Student: The target is the ATPase component of an ABC-type phosphate transport system from Actinomycetota: MSEPLFAFEDVTLVRDGRPILDHVTLDIPTGGITAVTGPSGSGKSTLLRCCNLLEVPTSGRILYCGTPLTGFGSLDPLTLRRQVAMVFQRPTVFAGTAFDNLRAADGSLDEDAATALLSEVGLEASYLDREADTLSGGESQRLCLARALATQPDVLLADEVTSALDEDATGVLEELAHRLVAPEAQGGRDLSVLWVSHDPAQVQRIADRSILIDAGTVTA

The starting binder is a nanobody: DVQLVESGGGLVQPGGSLRLSCVASGFTLSLYEMGWVRQAPGKGLEWVSDILVGDKTVYADSVKGRFAISRDNAKNTLYLQMNRLKPEDTAVYYCARHSEPYFPGSPAGIDIAGQGTQVTVSS

Modelled complex:
């Protein structure tokens, strides 16, 4: 039996007196793209943010590759944030160049390593010197993805990263996600990806499996 | 609207202590990654310390063991206890809220910062 990537054990998260997650018990397998689906306000983003402790459960626990995220014996949170990277619905680029943005994640990056990161997300080397605030929405998301990859994560959490993008830019990010989960021998990173989407057609196109969350509860 | 107000700076002798405070308004401090950055005269911003969601703390090597970051969520206030102060600690100290994403140990991605409070360590 293989150990799950994440195990949620009776997880509840209450915010402002409301249960955003309500007794969630769930295993998420390693590898491929696992979609998290459900209506707006159902707890999808909260479930995702619990995976790297951007949100902390009120009760229950989460295990990452068998290690608790909180309490005794838990993983160091900085280590967790490097291994479980997140890309957000609205890309936040930092002041400065694309290179400056990549170095925010890994200050030791030289130009060759930074160029390789840009190439992975379909941006040419000439983007290194571009001011990040001149990038399109799709380019900005790809830069944010490259920045997330700079920490060499094992898991990528993608929170509605294509919802504000046109069809062409959406297609680019979907193909990037497929490449990232592919084995290294095929040019991928062998990542595990959790992908939050409310678009059933996108889920059908990209997901290896899916999880439905509704009103803070999980169904298969 | 969203505001951070620092206080507690001043002049202190080497080896002394100060406690900085930062009152947040317009948002719930415990829902964000918060920290302190500083700027010495003629230098760029230097990261000092962060407190993560869930109250784990991290420190720059230059201050580890001497500084302690904490917060009082009931008062929506962030603190920096600074002990065994050195002349090298002389700077304006800024309370900061980090944007998403947060990258540990980097002053990049500051969403909101306060006006700063001057700390001067001199004999």
């Amino acid at each position: 039996m293989s150990e799950p990537l994440f195990a949620f054990e009776d997880v509840t998260l209450v915010r402002d007196g409301r249960p955003i997650l309500d007794h969630v018990t769930l295993d998420i397998p390693t590898g491929g793209i696992t979609a998290v689906t459900g209506p707006s306000g159902s707890g999808k983003s909260t479930l995702l943010r619990c995976c790297n402790l951007l949100e902390v459960p009120t009760s229950g626990r989460i295990l990452y590759c068998g290690t608790p995220l909180t309490g005794f014996g838990s993983l160091d949170p900085l280590t967790l944030r490097r291994q479980v990277a997140m890309v957000f619905q609205r890309p936040t680029v930092f002041a400065g160049t694309a290179f400056d943005n990549l170095r925010a994640a890994d200050g030791s990056l030289d130009e060759d390593a930074a160029t390789a990161l840009l190439s992975e997300v379909g941006l040419e080397a000439s983007y290194l010197d571009r001011e990040a605030d001149t990038l399109s929405g799709g380019e900005s998301q790809r830069l944010c993805l490259a920045r997330a990859l700079a920490t060499q994560p094992d898991v990528l959490l993608a929170d509605e990263v294509t919802s504000a993008l046109d069809e062409d830019a959406t297609g680019v990010l979907e193909e990037l996600a497929h490449r990232l989960v592919a084995p290294e021998a095929q040019g991928g990173r062998d990542l595990s990806v959790l992908w939050v989407s409310h678009d059933p057609a996108q889920v059908q196109r990209i997901a290896d499996r899916s999880i439905l969350i509704d009103a803070g509860t999980v169904t298969a | 609207d969203v505001q951070l107000v620092e206080s507690g700076g001043g002049l202190v002798q080497p080896g002394g202590s100060l406690r900085l405070s930062c009152v947040a308004s317009g948002f719930t401090l415990s829902l964000y990654e918060m920290g302190w950055v500083r700027q010495a005269p003629g230098k760029g911003l230097e990261w000092v310390s962060d407190i993560l969601v869930g109250d784990k703390t991290v420190y720059a090597d230059s201050v580890k063991g001497r500084f302690a970051i904490s917060r009082d969520n009931a008062k929506n206030t962030l603190y920096l206890q600074m002990n065994r102060l050195k002349p090298e600690d002389t700077a304006v100290y800024y309370c900061a809220r980090h944007s998403e994403p947060y990258f540990p140990g980097s002053p990049a991605g500051i969403d909101i910062a306060g006006q700063g409070t001057q700390v001067t360590v001199s004999s």

How does it sit?

Tutor: The structures and binding effects are all computed estimates, untested by experiment. Numbering runs sequentially along each chain. Binder E33 and E100 form salt bridges with target R81 and R49, respectively. Binder L52, K56, V58 and P104 cover the target's helical P77 and L78, while binder P101, F103 and A108 gather around target loop residue F94.

Student: Binder V53 only grazes target L53, L54, V56 and R81. Does V53→Y make this a better binder?

Tutor: Yes, it is predicted to, and the swap is kept. Tyrosine rests against target L54, probably helped by its longer reach. Binder F103, P104 and S106 also gain contacts.

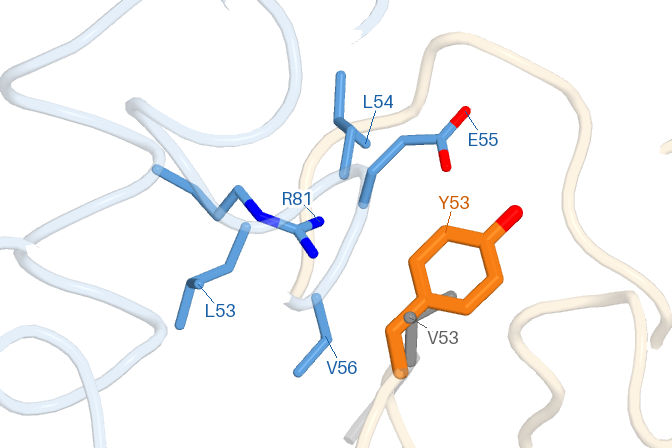
V53→Y, with the old side chain gray, the new one orange, and target L53, L54, E55, V56 and R81 blue. Only one of the repeated predictions is pictured each time, with dashes for its possible hydrogen bonds; the text counts only contacts that most of the models share.

Student: Binder F103 nestles against target F94, A104, A105, R147 and T151. Will F103→Y let it engage more strongly?

Tutor: No, far less strongly in the model. Tyrosine keeps those neighbors, but the pose shifts. This largely nonpolar patch may accommodate the added hydroxyl poorly.

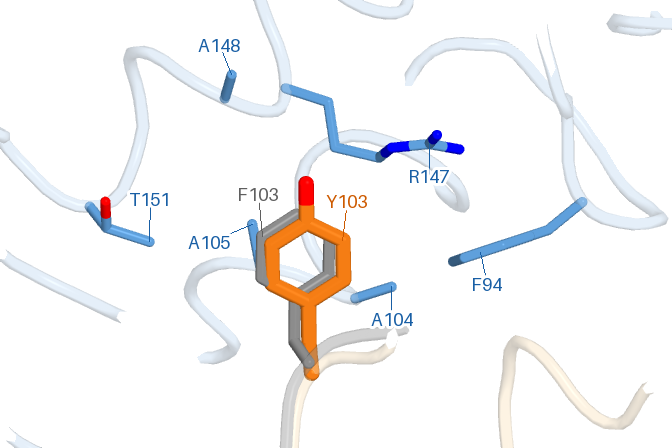
F103→Y among target F94, A104, A105, R147 and T151.

Student: Binder Y53 touches target L54, and F103 occupies that same patch. With Y53→P and F103→I, should we expect improvement?

Tutor: No, expect a decline. Proline contacts target L54 and V56, while isoleucine loses target A105 and T151. Reduced packing or proline's backbone constraint could be responsible.

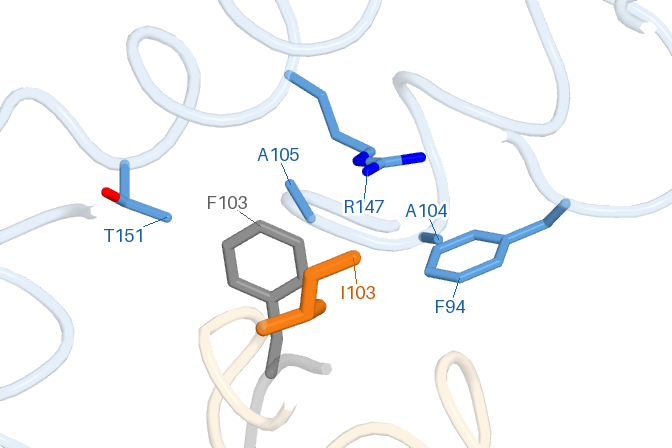
F103→I beside target F94, A104, A105, R147 and T151.

Student: Binder E100 pairs with target R49, touches F88 and hydrogen-bonds through its backbone to T92. Does E100→Y, with Y53→M beside target L54, make a better binder?

Tutor: No, a far worse one is predicted, with no reliable placement. Losing the salt bridge is a plausible cause, though methionine may contribute.

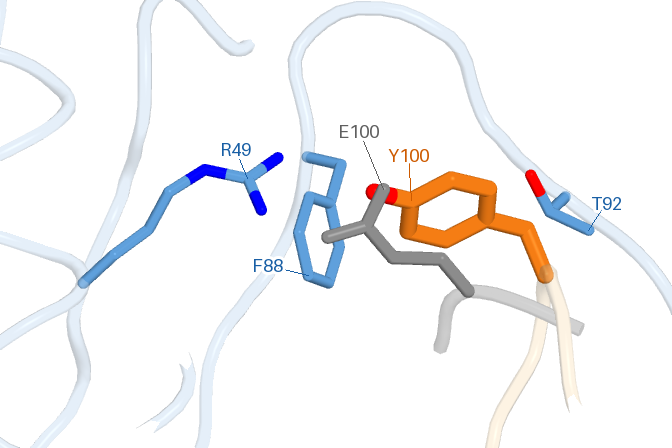
E100→Y overlaid on the earlier pose, near target R49, F88 and T92.

Student: Binder V58 leans on target P77 and L78, and Y53 on target L54. Will Y53→W with V58→Q strengthen engagement?

Tutor: No, predicted engagement is much weaker, and the pose is uncertain. Tryptophan may be too bulky, or glutamine too polar for its nonpolar neighbors.

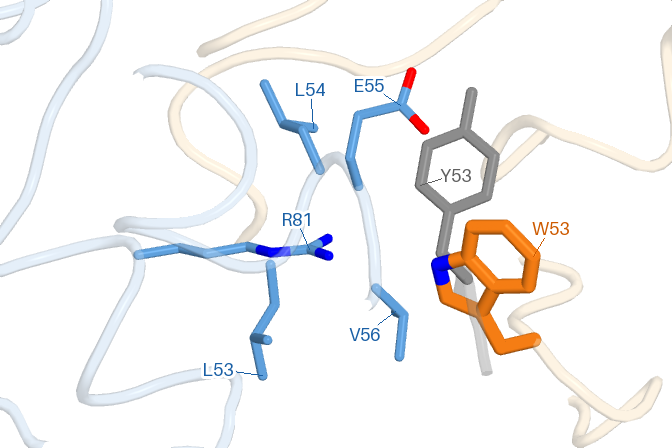
Y53→W near target L53, L54, E55, V56 and R81.

Student: Binder S106 hydrogen-bonds to the backbone of target A104. If we introduced S106→D, should we expect improvement?

Tutor: No, expect a steep decline, with no dependable pose. Serine's hydroxyl can donate a hydrogen bond to a backbone carbonyl; charged aspartate cannot, which may explain the loss.

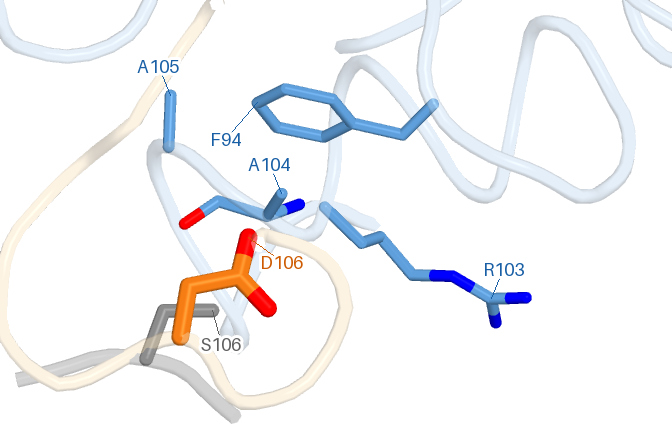
S106→D overlaid on the earlier pose, near target F94, R103, A104 and A105.

Student: Binder P104 lies against target L78 and R81, while E100 pairs with target R49. Do E100→N and P104→Y make a better binder?

Tutor: No, a much worse one in the model, which cannot place it reliably. Neutral asparagine cannot form the salt bridge, and tyrosine might crowd the target helix.

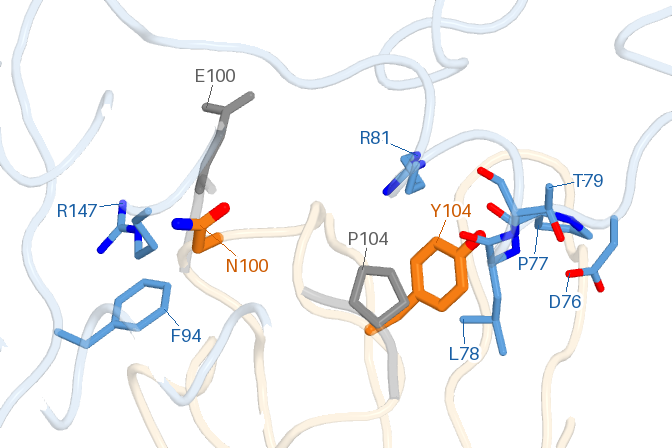
E100→N and P104→Y overlaid on the earlier pose, near target P77, L78, R81, F94 and R147.

Student: Binder P101 touches target F88 and T92, and F103 covers the target's F94 patch. Will P101→T with F103→L tighten binding?

Tutor: No, predicted binding is about as strong, so neither is kept. Threonine retains proline's partners, while leucine keeps only target A104 and A105. New contacts from binder Y53 and K56 may compensate.

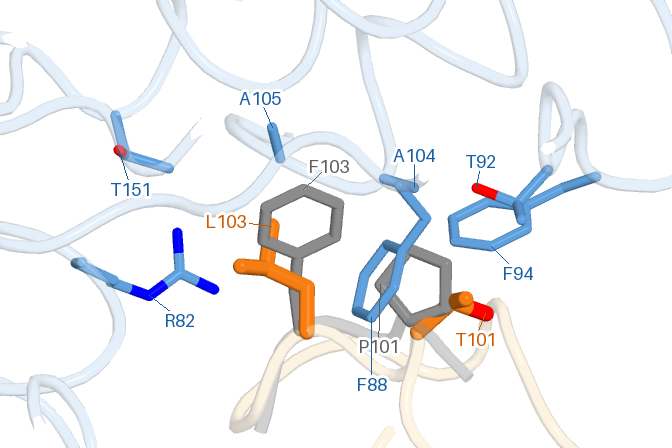
P101→T and F103→L near target F88, T92, F94, A104 and A105.

Student: Binder Y53 meets target L54, and P104 meets target L78 and R81. Should we expect improvement from Y53→A with P104→L?

Tutor: Yes, improvement is expected, making this the best design so far. Alanine only brushes the target, but leucine reaches target P77 as well as L78 and R81. Broader helix coverage may outweigh losing the ring, though this round isolates neither swap.

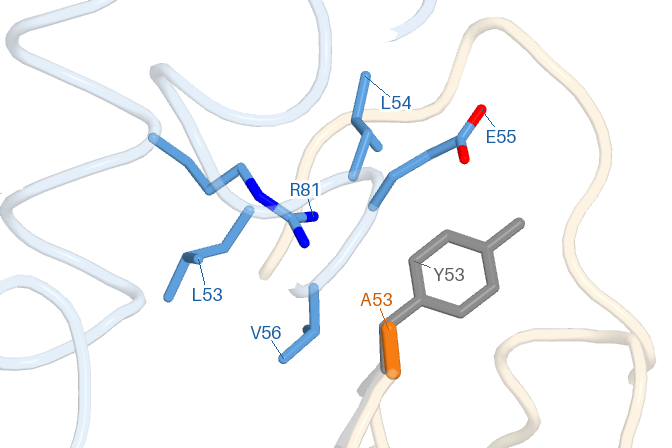
Y53→A near target L53, L54, E55, V56 and R81.

Student: Binder F103 now contacts target F94, A104, A105 and R147, and binder G105 skims target L78. Do F103→D and G105→V make a better binder?

Tutor: No, the prediction is far worse, without a settled pose. Burying a charge is probably costly, and valine may not suit glycine's backbone shape.

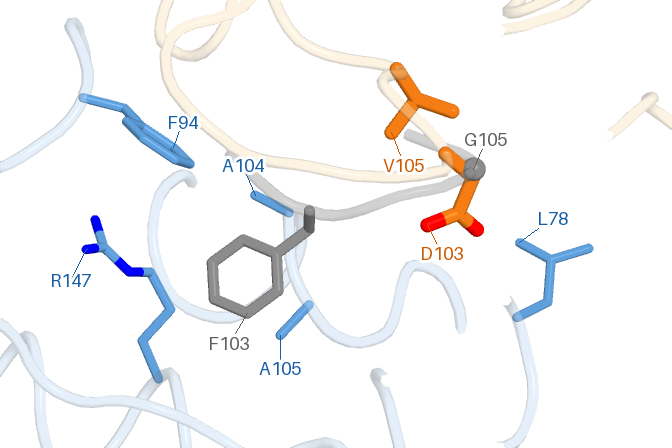
F103→D and G105→V overlaid on the earlier pose, near target L78, F94, A104, A105 and R147.

Student: Binder K56 hydrogen-bonds to target S74 and touches P77; binder Y102 grazes target R81 and F94. Will K56→I with Y102→D strengthen engagement?

Tutor: No, modeled strength is about the same, so neither stays. Isoleucine meets target L53, and aspartate hydrogen-bonds to target N52 and the M86 backbone. Losses elsewhere, including binder E100's salt bridge, may cancel those gains.

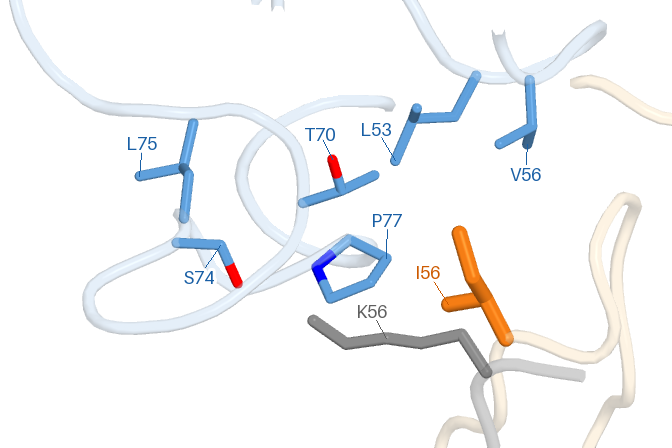
K56→I near target L53, V56, S74 and P77.

Student: So binder K56 remains by target S74 and P77, and F103 on the target's F94 patch. If we introduced K56→I with F103→I, should we expect improvement?

Tutor: Yes, expect improvement, and both carry forward. Binder I56 contacts target L53, and I103 contacts target F94, A104 and A105. Nonpolar fit may be better, but several contacts disappear, including binder S106's hydrogen bond, so contacts alone don't explain the gain.

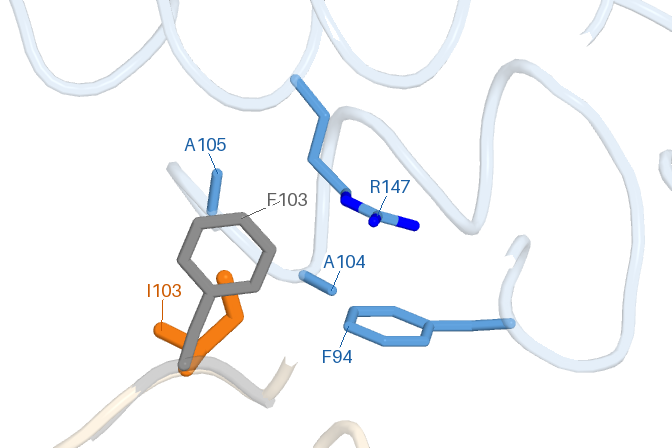
F103→I beside target F94, A104, A105 and R147.

Student: Binder A53 now rests on target E55 and V56, while E100 engages target R49, F88 and T92. Do A53→V and E100→D make a better binder?

Tutor: No, a worse one is predicted. Valine makes only glancing contact. Aspartate keeps the salt bridge but loses target F88 and T92, suggesting that length matters alongside charge, although either swap could be responsible.

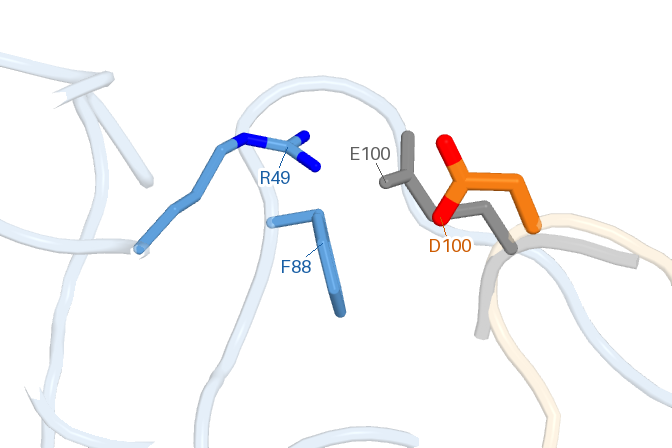
E100→D near target R49 and F88.

Student: Binder G54 scarcely reaches target V56, and I103 sits against target F94, A104 and A105. Will G54→E with I103→P strengthen binding?

Tutor: No, predicted binding weakens. Glutamate settles against target V56, but proline leaves isoleucine's patch and merely skims target L78 and R81. Vacating that patch probably costs more than glutamate adds.

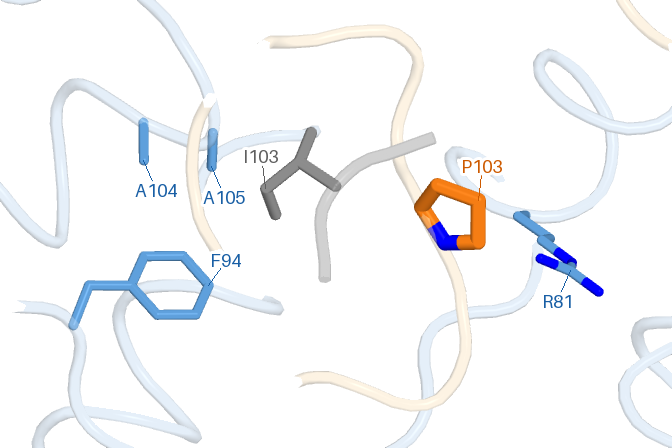
I103→P near target R81, F94, A104 and A105.

Student: Binder E33 pairs with target R81, and Y59 brushes target L78. Should we expect improvement from E33→R with Y59→L?

Tutor: No, expect a large decline, with no trustworthy pose. Arginine would replace attraction to target R81 with repulsion, a likely cause, though leucine's effect isn't separated.

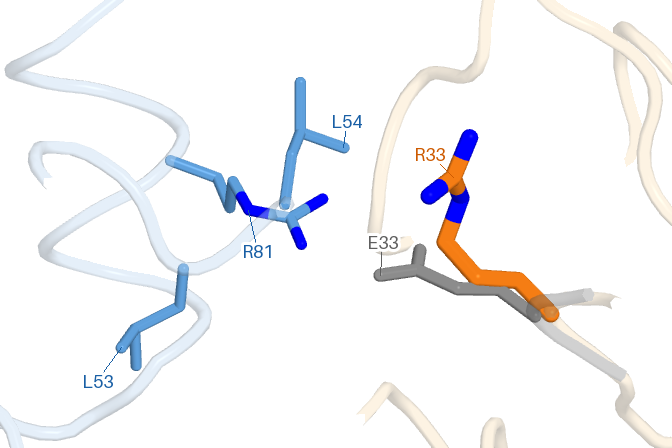
E33→R near target L53, L54 and R81.

Student: Binder I103 still covers target F94, A104 and A105. Does I103→A alone make a better binder?

Tutor: No, the model gives a worse one. Alanine loses target A105, and binder L104 loses target P77, although binder I56 picks it up. A methyl group seems too small for this patch.

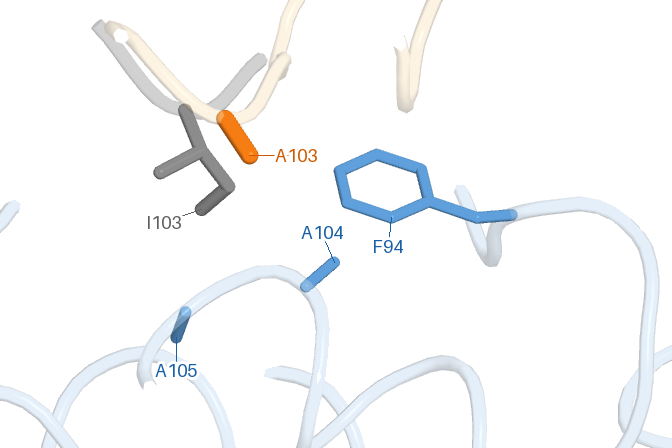
I103→A beside target F94, A104 and A105.

Student: Which design comes out best overall?

Tutor: The one carrying V53→A, K56→I, F103→I and P104→L, predicted to bind far better than the start: DVQLVESGGGLVQPGGSLRLSCVASGFTLSLYEMGWVRQAPGKGLEWVSDILAGDITVYADSVKGRFAISRDNAKNTLYLQMNRLKPEDTAVYYCARHSEPYILGSPAGIDIAGQGTQVTVSS

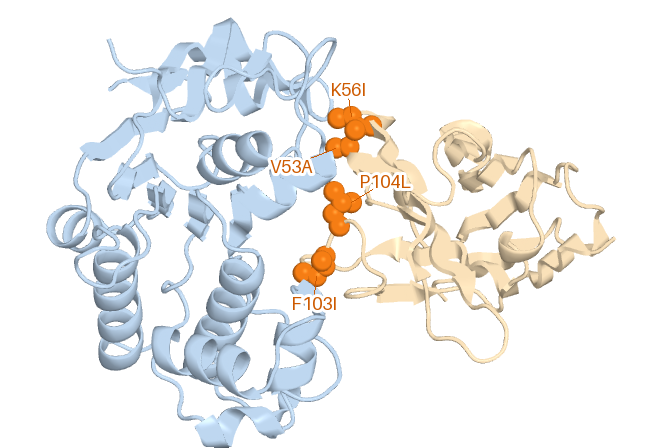
The final complex, with the target pale blue, the binder pale orange and side chains that differ from the start as orange spheres.

Student: What does this target want from a binder?

Tutor: The predictions favor glutamates at binder positions 33 and 100, facing target R81 and R49, surrounded by nonpolar packing. That means binder V58 and L104 against target P77 and L78, binder I56 against target L53, and a substantial hydrophobic side chain, such as isoleucine, at binder 103 against target F94, A104 and A105. Binder 53 can be small, at least alongside L104.

They disfavor tyrosine or alanine at binder 103 and aspartate at 106. Less certainly, because the swaps come paired, they argue against aspartate or proline at 103, reversing E33's charge, and shortening or neutralizing E100.